# Nanobody variants against archaeal uridylate kinase

Target, uridylate kinase from Archaea: MKESIVIKIGGSLLFNEEGKADKEKIAELCKIFKIRKKKKPWIIVCGGGSLAREYIKIVRSFKGTEALCDTFGIEISRINSRLIIAALQEIAYPVVPKSIEELATALLFEKIIVMGGLQPGQSTTSVALEVAEYIDAKELIILTDVKGIYDKDPKKFADAKLLEKLNYNELQSIILNTSKDNQAAAGEYRVFDAVSLQILKRSKLKVKVMSGKDLNEFRKFWDGDNETIGTDITIG

Starting nanobody (both chains are numbered sequentially): QLQLVESGGGLVQAGGSMRLSCAASRNLNRIIIGWHRQAPGKQRELVAKILGGVYLYADSVKGRFTISRDNTKNTVYLQMNSLKVEDTAVYYCAAYLLGTGPTYWGQGTQVTVSS

The two are predicted to dock like this:
């Protein structure tokens, strides 16, 4: 049976430490996506990353509302999506869908679809889960700037331990504990929020969280290796 | 497992109309259904696809053919108007699992357009 796969690309993966778009990383990721032998990426959802955070910081300095900040996050995530479309060329659907209806139209063309945010107040992880549920995808892959989900922020704590398997309740506990420790600025560590967790639970979707910085592990996963480094999240 | 059964084919004169039906063994929610056809000596080609309220047609049939569905009967229709001799083919219903090409095929129904 052929597999429908949704991929969420953390926005931090698209930019280097200088805040500039990382052409070589984008090209390398898209080269892997073009290999459709074992896995077939169907929908790619891009986050806003550091560029979105920079714009949102400025909007807040002008006392902009959180709804306005979300609007900038959405637009920047869609610009990042256009970078992926440009790198994929003819195998990508040429327009970023802005709604489920536009997604349904794009699905008829048998192209790789690249999306950003949809609505204010909705994270791109929630979008990825929503579209994966919509297409009955077998798996959601979340590419982030760390190896997977840790028991605490690995960028702040040298003794953070990678969690190789989680059920939904364990994931919820980690989300709550991370918030209580004021770990709010932990980059991509806040991939899941309350909304995304609810969508995950109702869809019973299988999720793999893995590094998009070291693409050797991602290539192994893409080639069908089941023993790749990351976090597997399943109904538990 | 998804099973597809076509019906409604037959002989029709050029300029005439015909409706094909594709009955599915289960709910078609979030499943792309397409009609394909294969003329003698030619490769199978797409005619039309439908997903929910959106659809796509091959250029050769735009304006003449209409794809639709009845959600209560798990059935997709192809209304063929202004038929031409070159529309003569075996017409196949196909289901696409989302993210893949055509995965399940019906056995086909013959449409013959006489001059």
């Amino acid at each position: 049976m052929k597999e429908s796969i949704v991929i969420k690309i953390g926005g931090s993966l698209l930019f280097n430490e200088e805040g500039k778009a990382d052409k070589e990383k984008i090209a390398e990721l898209c080269k892997i996506f073009k290999i459709r032998k074992k896995k077939k990426p169907w929908i790619i959802v891009c986050g806003g990353g550091s560029l979105a955070r920079e714009y949102i910081k400025i909007v807040r300095s002008f006392k902009g509302t959180e709804a306005l900040c979300d609007t900038f996050g959405i637009e920047i995530s869609r610009i990042n999506s256009r970078l992926i479309i440009a790198a994929l060329q003819e195998i990508a659907y040429p327009v970023v869908p802005k709604s489920i209806e536009e997604l349904a139209t794009a699905l008829l063309f048998e192209k790789i679809i690249v999306m950003g945010g949809l609505q204010p107040g909705q994270s791109t992880t929630s979008v990825a889960l929503e579209v994966a549920e919509y297409i009955d995808a077998k798996e959601l892959i979340i590419l982030t700037d760390v190896k997977g989900i840790y028991d605490k922020d690995p960028k702040k704590f040298a003794d953070a331990k990678l969690l190789e398997k989680l059920n939904y309740n364990e994931l919820q506990s980690i989300i709550l504990n991370t918030s209580k420790d004021n770990q709010a600025a932990a980059g991509e560590y806040r991939v899941f929020d309350a909304v995304s967790l609810q969508i995950l639970k109702r869809s019973k979707l299988k999720v793999k969280v893995m590094s998009g910085k070291d693409l050797n592990e991602f290539r192994k996963f893409w080639d069908g290796d089941n023993e790749t480094i990351g976090t597997d999240i399943t109904i538990g | 497992q998804l099973q597809l059964v076509e019906s409604g084919g037959g002989l029709v004169q050029a300029g005439g109309s015909m409706r094909l039906s594709c009955a599915a063994s289960r709910n078609l929610n979030r499943i792309i259904i397409g009609w394909h056809r294969q003329a003698p000596g030619k490769q199978r080609e797409l005619v039309a696809k439908i997903l929910g309220g959106v659809y796509l047609y091959a250029d050769s049939v735009k304006g003449r053919f209409t794809i639709s569905r009845d959600n209560t009967k798990n059935t997709v229709y192809l209304q063929m108007n202004s038929l031409k001799v070159e529309d003569t083919a075996v017409y196949y219903c196909a289901a696409y699992l989302l993210g893949t090409g055509p995965t399940y095929w019906g056995q086909g129904t013959q449409v013959t357009v006489s001059s």

All structures and binding effects described here are computed, not measured.

## V54A/Y96K

Swapping the binder's V54 in CDR2 to alanine and Y96 in CDR3 to lysine gives a large predicted gain over the start. A54 keeps valine's contacts with the target's helical A104 and T105 but no longer reaches L108. Where Y96 rests against target E110, K96 only grazes E110 and W42. Nearby, binder G99 gains a main-chain hydrogen bond with target I135, and binder T100 meets target E3. Neither swap can be credited alone, and the pair becomes the incumbent.

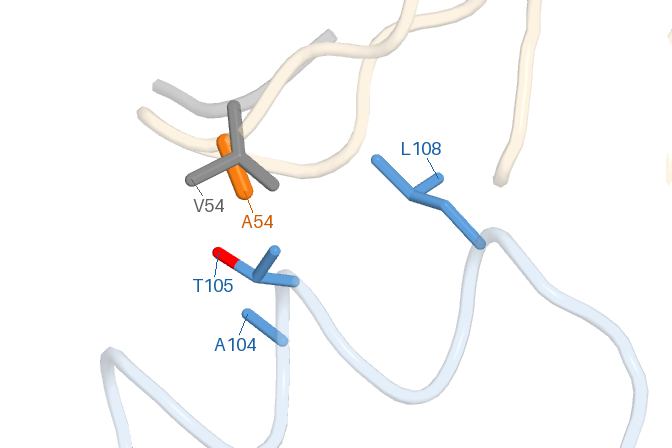
V54A beside target A104, T105 and L108, with the old side chain gray, the new one orange and target residues blue. Throughout, dashed lines are the polar contacts of just the one model drawn; the text goes by what most predictions agree on, which may be fewer bonds.

## I32T/L98I

This variant brings a predicted loss. In CDR1, I32 lies against target L108, which the smaller, more polar threonine hardly reaches. I98 keeps leucine's contact with target I135 and adds Y134, but binder G99 loses its bond to I135. Thinner hydrophobic packing or a shifted CDR3 backbone could be responsible.

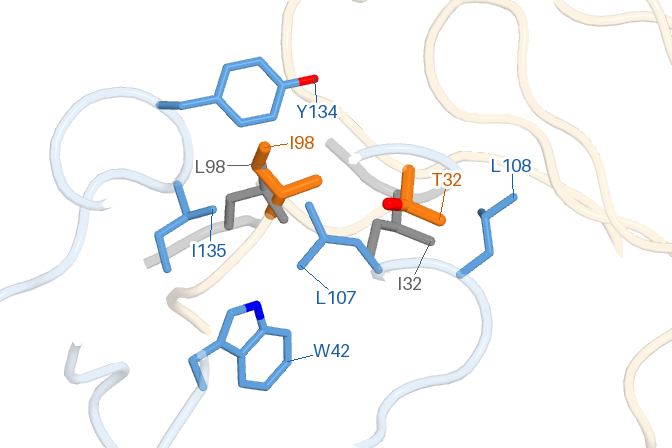
L98I and I32T with target W42, L107, L108, Y134 and I135.

## L51Y/L98Q

A large predicted loss follows from L51Y/L98Q. Y51 covers target A104, L107 and L108 as leucine does and adds Y134, while Q98 still touches I135. Binder K96 gains a salt bridge to target E110, but three binder-to-target contacts disappear: I32 with L108, G99 with I135 and T100 with E3. The pair may be displacing neighbouring loops.

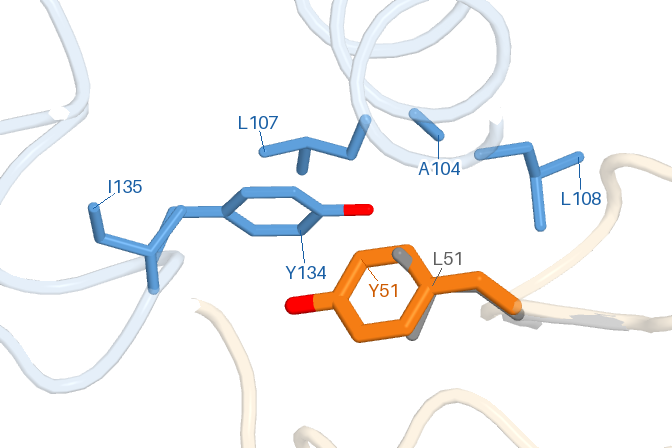
L51Y among target A104, L107, L108, Y134 and I135.

## G99D

G99D comes out as a predicted loss. The glycine backbone hydrogen-bonds to target S4 and I135, whereas aspartate makes neither bond and only brushes I135, D136 and K138. Having no side chain probably lets glycine bring the loop close enough to bond.

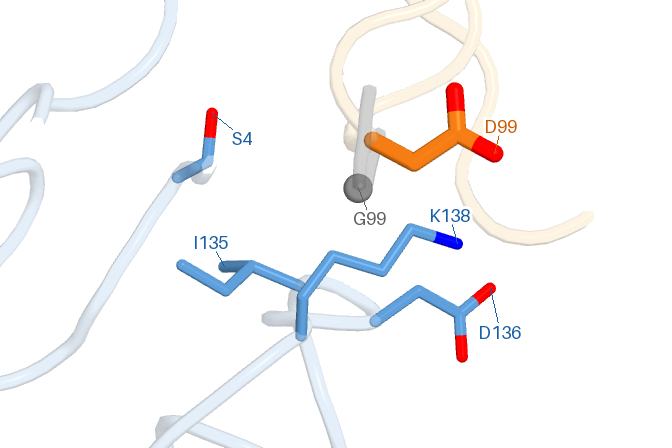
G99D near target S4, I135, D136 and K138.

## L97V/T100D

Predicted binding is essentially unchanged with L97V/T100D, so the incumbent stays. Neither leucine nor valine at binder position 97 holds a lasting target contact. D100 gives up threonine's contact with target E3, while binder R30 gains a hydrogen bond to the backbone of target E133. These changes may be minor or may cancel.

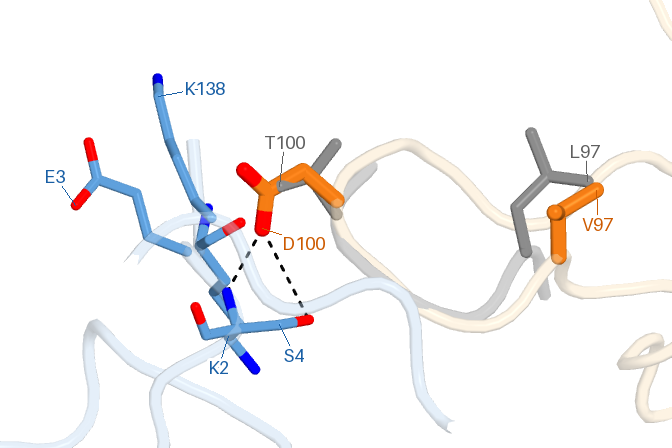
T100D and L97V with target K2, E3, S4 and K138.

## G52D

The CDR2 swap G52D yields a predicted gain. Glycine has no persistent partner here, but aspartate hydrogen-bonds to target Y134, whose hydroxyl is a natural donor for a carboxylate. Binder R30 also bonds to the backbone of target E133, and binder T100 leaves target E3. Both of those shifts also occur in the neutral L97V/T100D, so the Y134 bond is the likelier cause. G52D joins the incumbent.

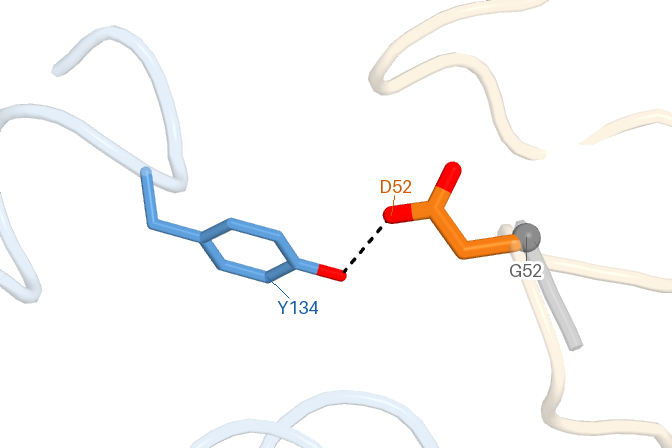
G52D beside target Y134.

## R30P

Proline in place of binder R30 causes a large predicted loss. The arginine lies against target Y134 and hydrogen-bonds to the E133 backbone. The variant cannot be placed reliably on the target, so its contacts are unknown. Proline lacks arginine's reach and hydrogen-bond donors, and it may also distort CDR1.

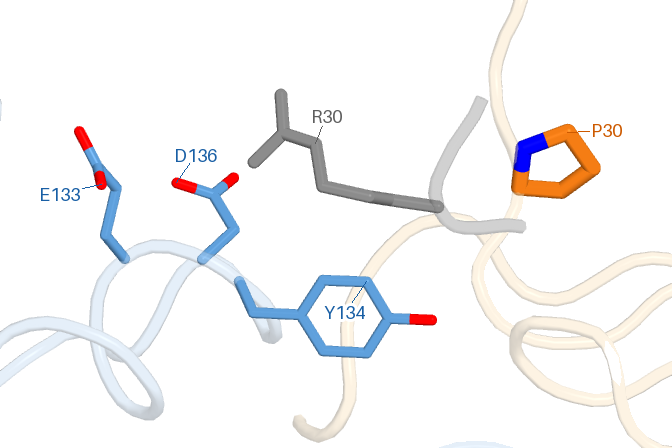
R30P overlaid on the incumbent's pose, with target E133, Y134 and D136.

## K49V/G99Q

For K49V/G99Q, the predicted loss is large. In the incumbent, K49 forms a salt bridge with target E110, leans on L108 and hydrogen-bonds to the L108 backbone, while G99 bonds to target S4 and I135. No dependable binding geometry emerges for the variant. Valine cannot supply lysine's polar contacts and glutamine may crowd CDR3, but their effects cannot be separated.

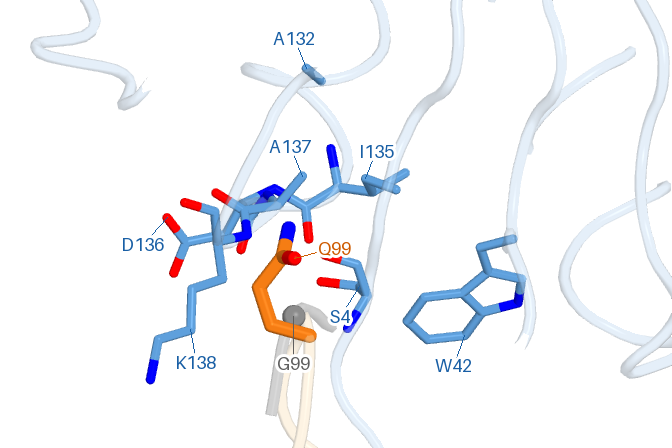
G99Q overlaid on the incumbent's pose, near target S4, W42, I135, D136 and K138.

## A54P

A54P registers a predicted loss. Proline touches target A104 and T105 just as alanine does, and binder R30 adds a hydrogen bond to the backbone of target Y134. The contacts do not explain the result, though proline's rigid backbone might suit CDR2 poorly.

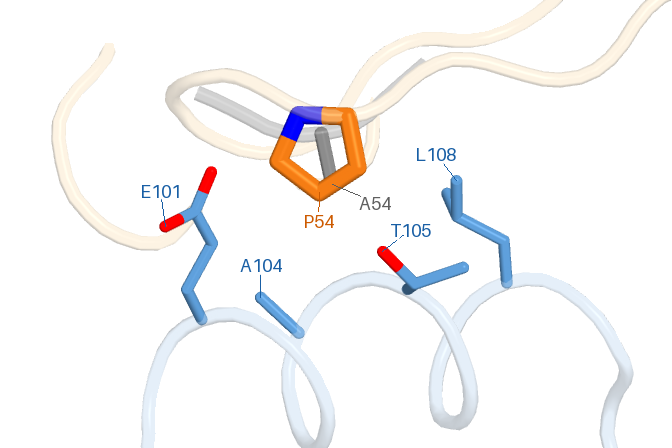
A54P with target E101, A104, T105 and L108.

## K49E

Reversing the binder's charge with K49E produces a large predicted loss. Glutamate can neither pair with target E110 nor donate lysine's hydrogen bond to the L108 backbone, and the modelled complex has no trustworthy arrangement. Repulsion from E110 plausibly adds to the cost.

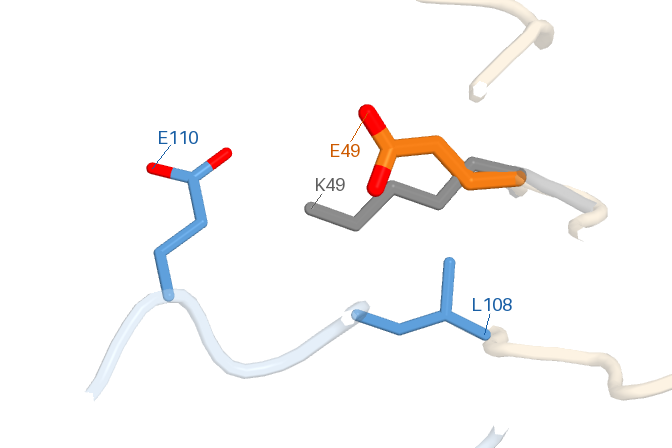
K49E overlaid on the incumbent's pose, beside target L108 and E110.

## G99W

The result of G99W is a predicted loss. Tryptophan settles against target D136, but glycine's backbone bonds to S4 and I135 are gone. Since both an acidic and an aromatic replacement forfeit these bonds, the position seems to need glycine's small size or flexibility.

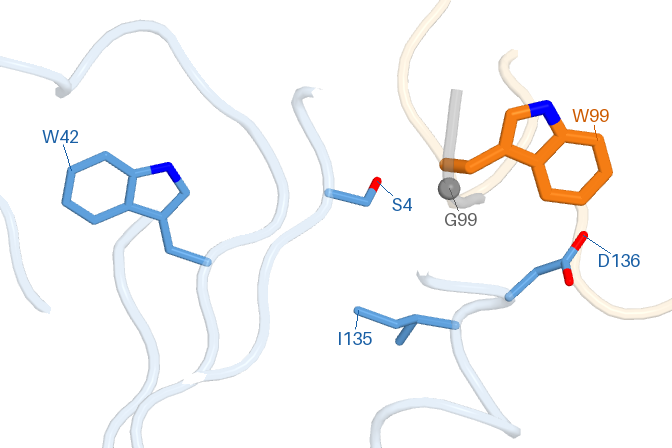
G99W among target S4, W42, I135 and D136.

## L51W

L51W leads to a large predicted loss. Tryptophan keeps leucine's contacts with target A104 and L107 but trades L108 for Y134, and binder R30 picks up target D136. Together with the earlier L51Y variant, this suggests that the hydrophobic helix face accommodates leucine better than a bulky ring.

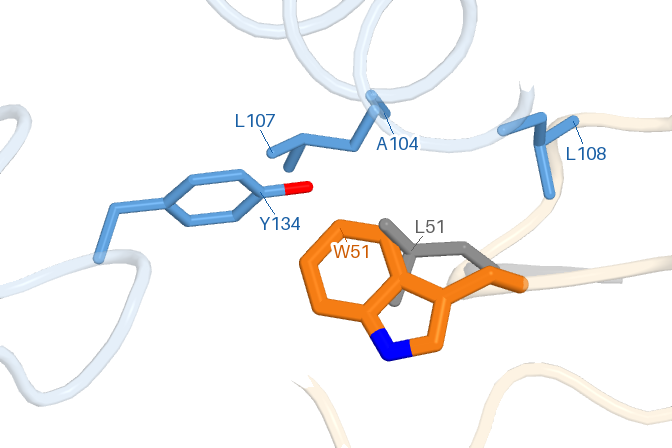
L51W with target A104, L107, L108 and Y134.

## P102E

With P102E in CDR3, the binder shows a predicted gain. Neither proline nor glutamate engages the target steadily, so the effect appears indirect. Binder K96 gains a salt bridge with target E110, the binder's L98 backbone bonds to target S4, and binder R30 meets target D136. Removing proline may let CDR3 settle differently, although the added charge could also matter. The swap is carried forward.

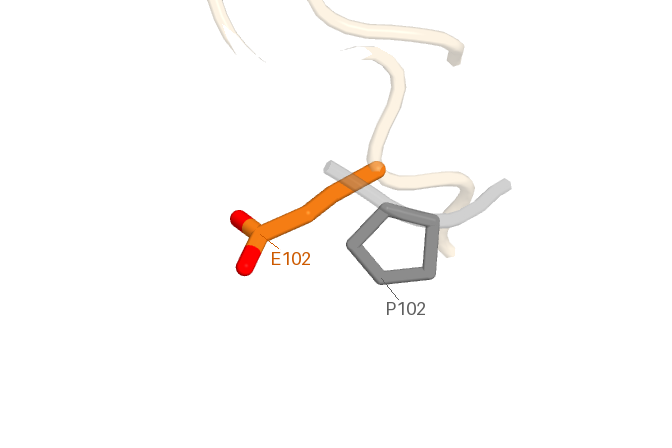
P102E, with no target residue close enough to draw.

## A54L

Enlarging the side chain with A54L gives a large predicted loss. Alanine touches target A104 and T105, while leucine touches only A104. Binder R30 gains contact with target Y134 but loses its bond to E133. Leucine is probably too large to sit this close to the helix.

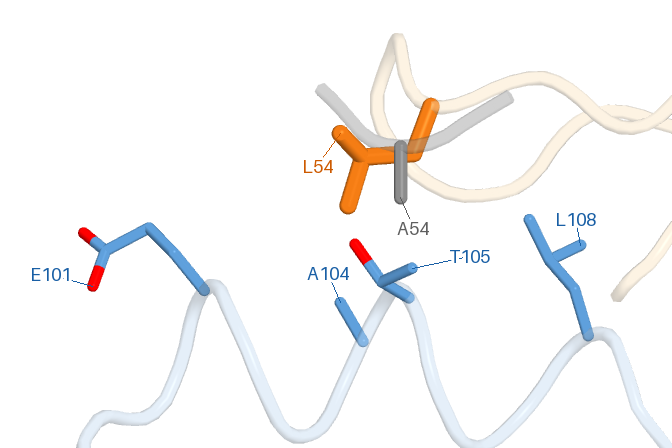
A54L beside target E101, A104, T105 and L108.

## G52D/V54A/Y96K/P102E

The best design overall carries these four swaps, with a confidently modelled interface and a large predicted gain over the start.

Its sequence: QLQLVESGGGLVQAGGSMRLSCAASRNLNRIIIGWHRQAPGKQRELVAKILDGAYLYADSVKGRFTISRDNTKNTVYLQMNSLKVEDTAVYYCAAKLLGTGETYWGQGTQVTVSS

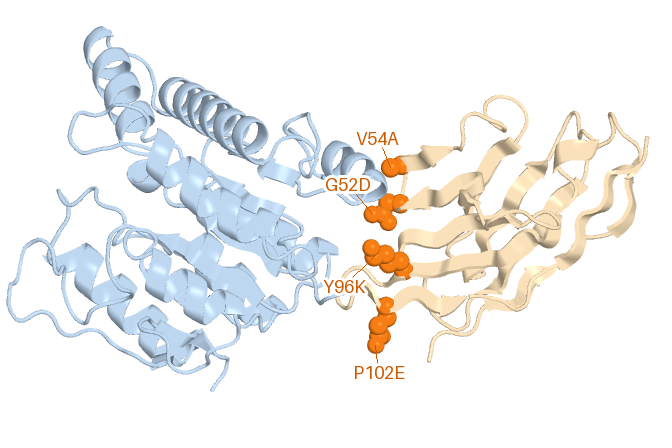
The whole final complex, with the target pale blue, the binder pale orange and side chains that differ from the start as orange spheres.

## What this target wants from a binder

The predictions favor compact hydrophobic side chains over the target's A104, T105, L107, L108 and F109, supplied by binder I32, L51, A54 and L56. Beside that patch, target E110 pairs with binder lysines 49 and 96, with the clearest evidence for K49.

Along target E133 to D136, they favor polar partners: a long cationic donor at binder 30 for the E133 backbone and D136, and an acceptor such as aspartate at binder 52 for Y134. Binder L98 and G99 hold the CDR3 backbone against target S4 and I135, and glutamate is preferred to proline at binder 102.

The predictions argue against aromatic bulk at binder 51, leucine at 54, proline at 30 or 54, an acidic residue at 49 and replacing G99. An extra contact is no assurance of a predicted gain, especially when an existing hydrogen bond is lost along the way.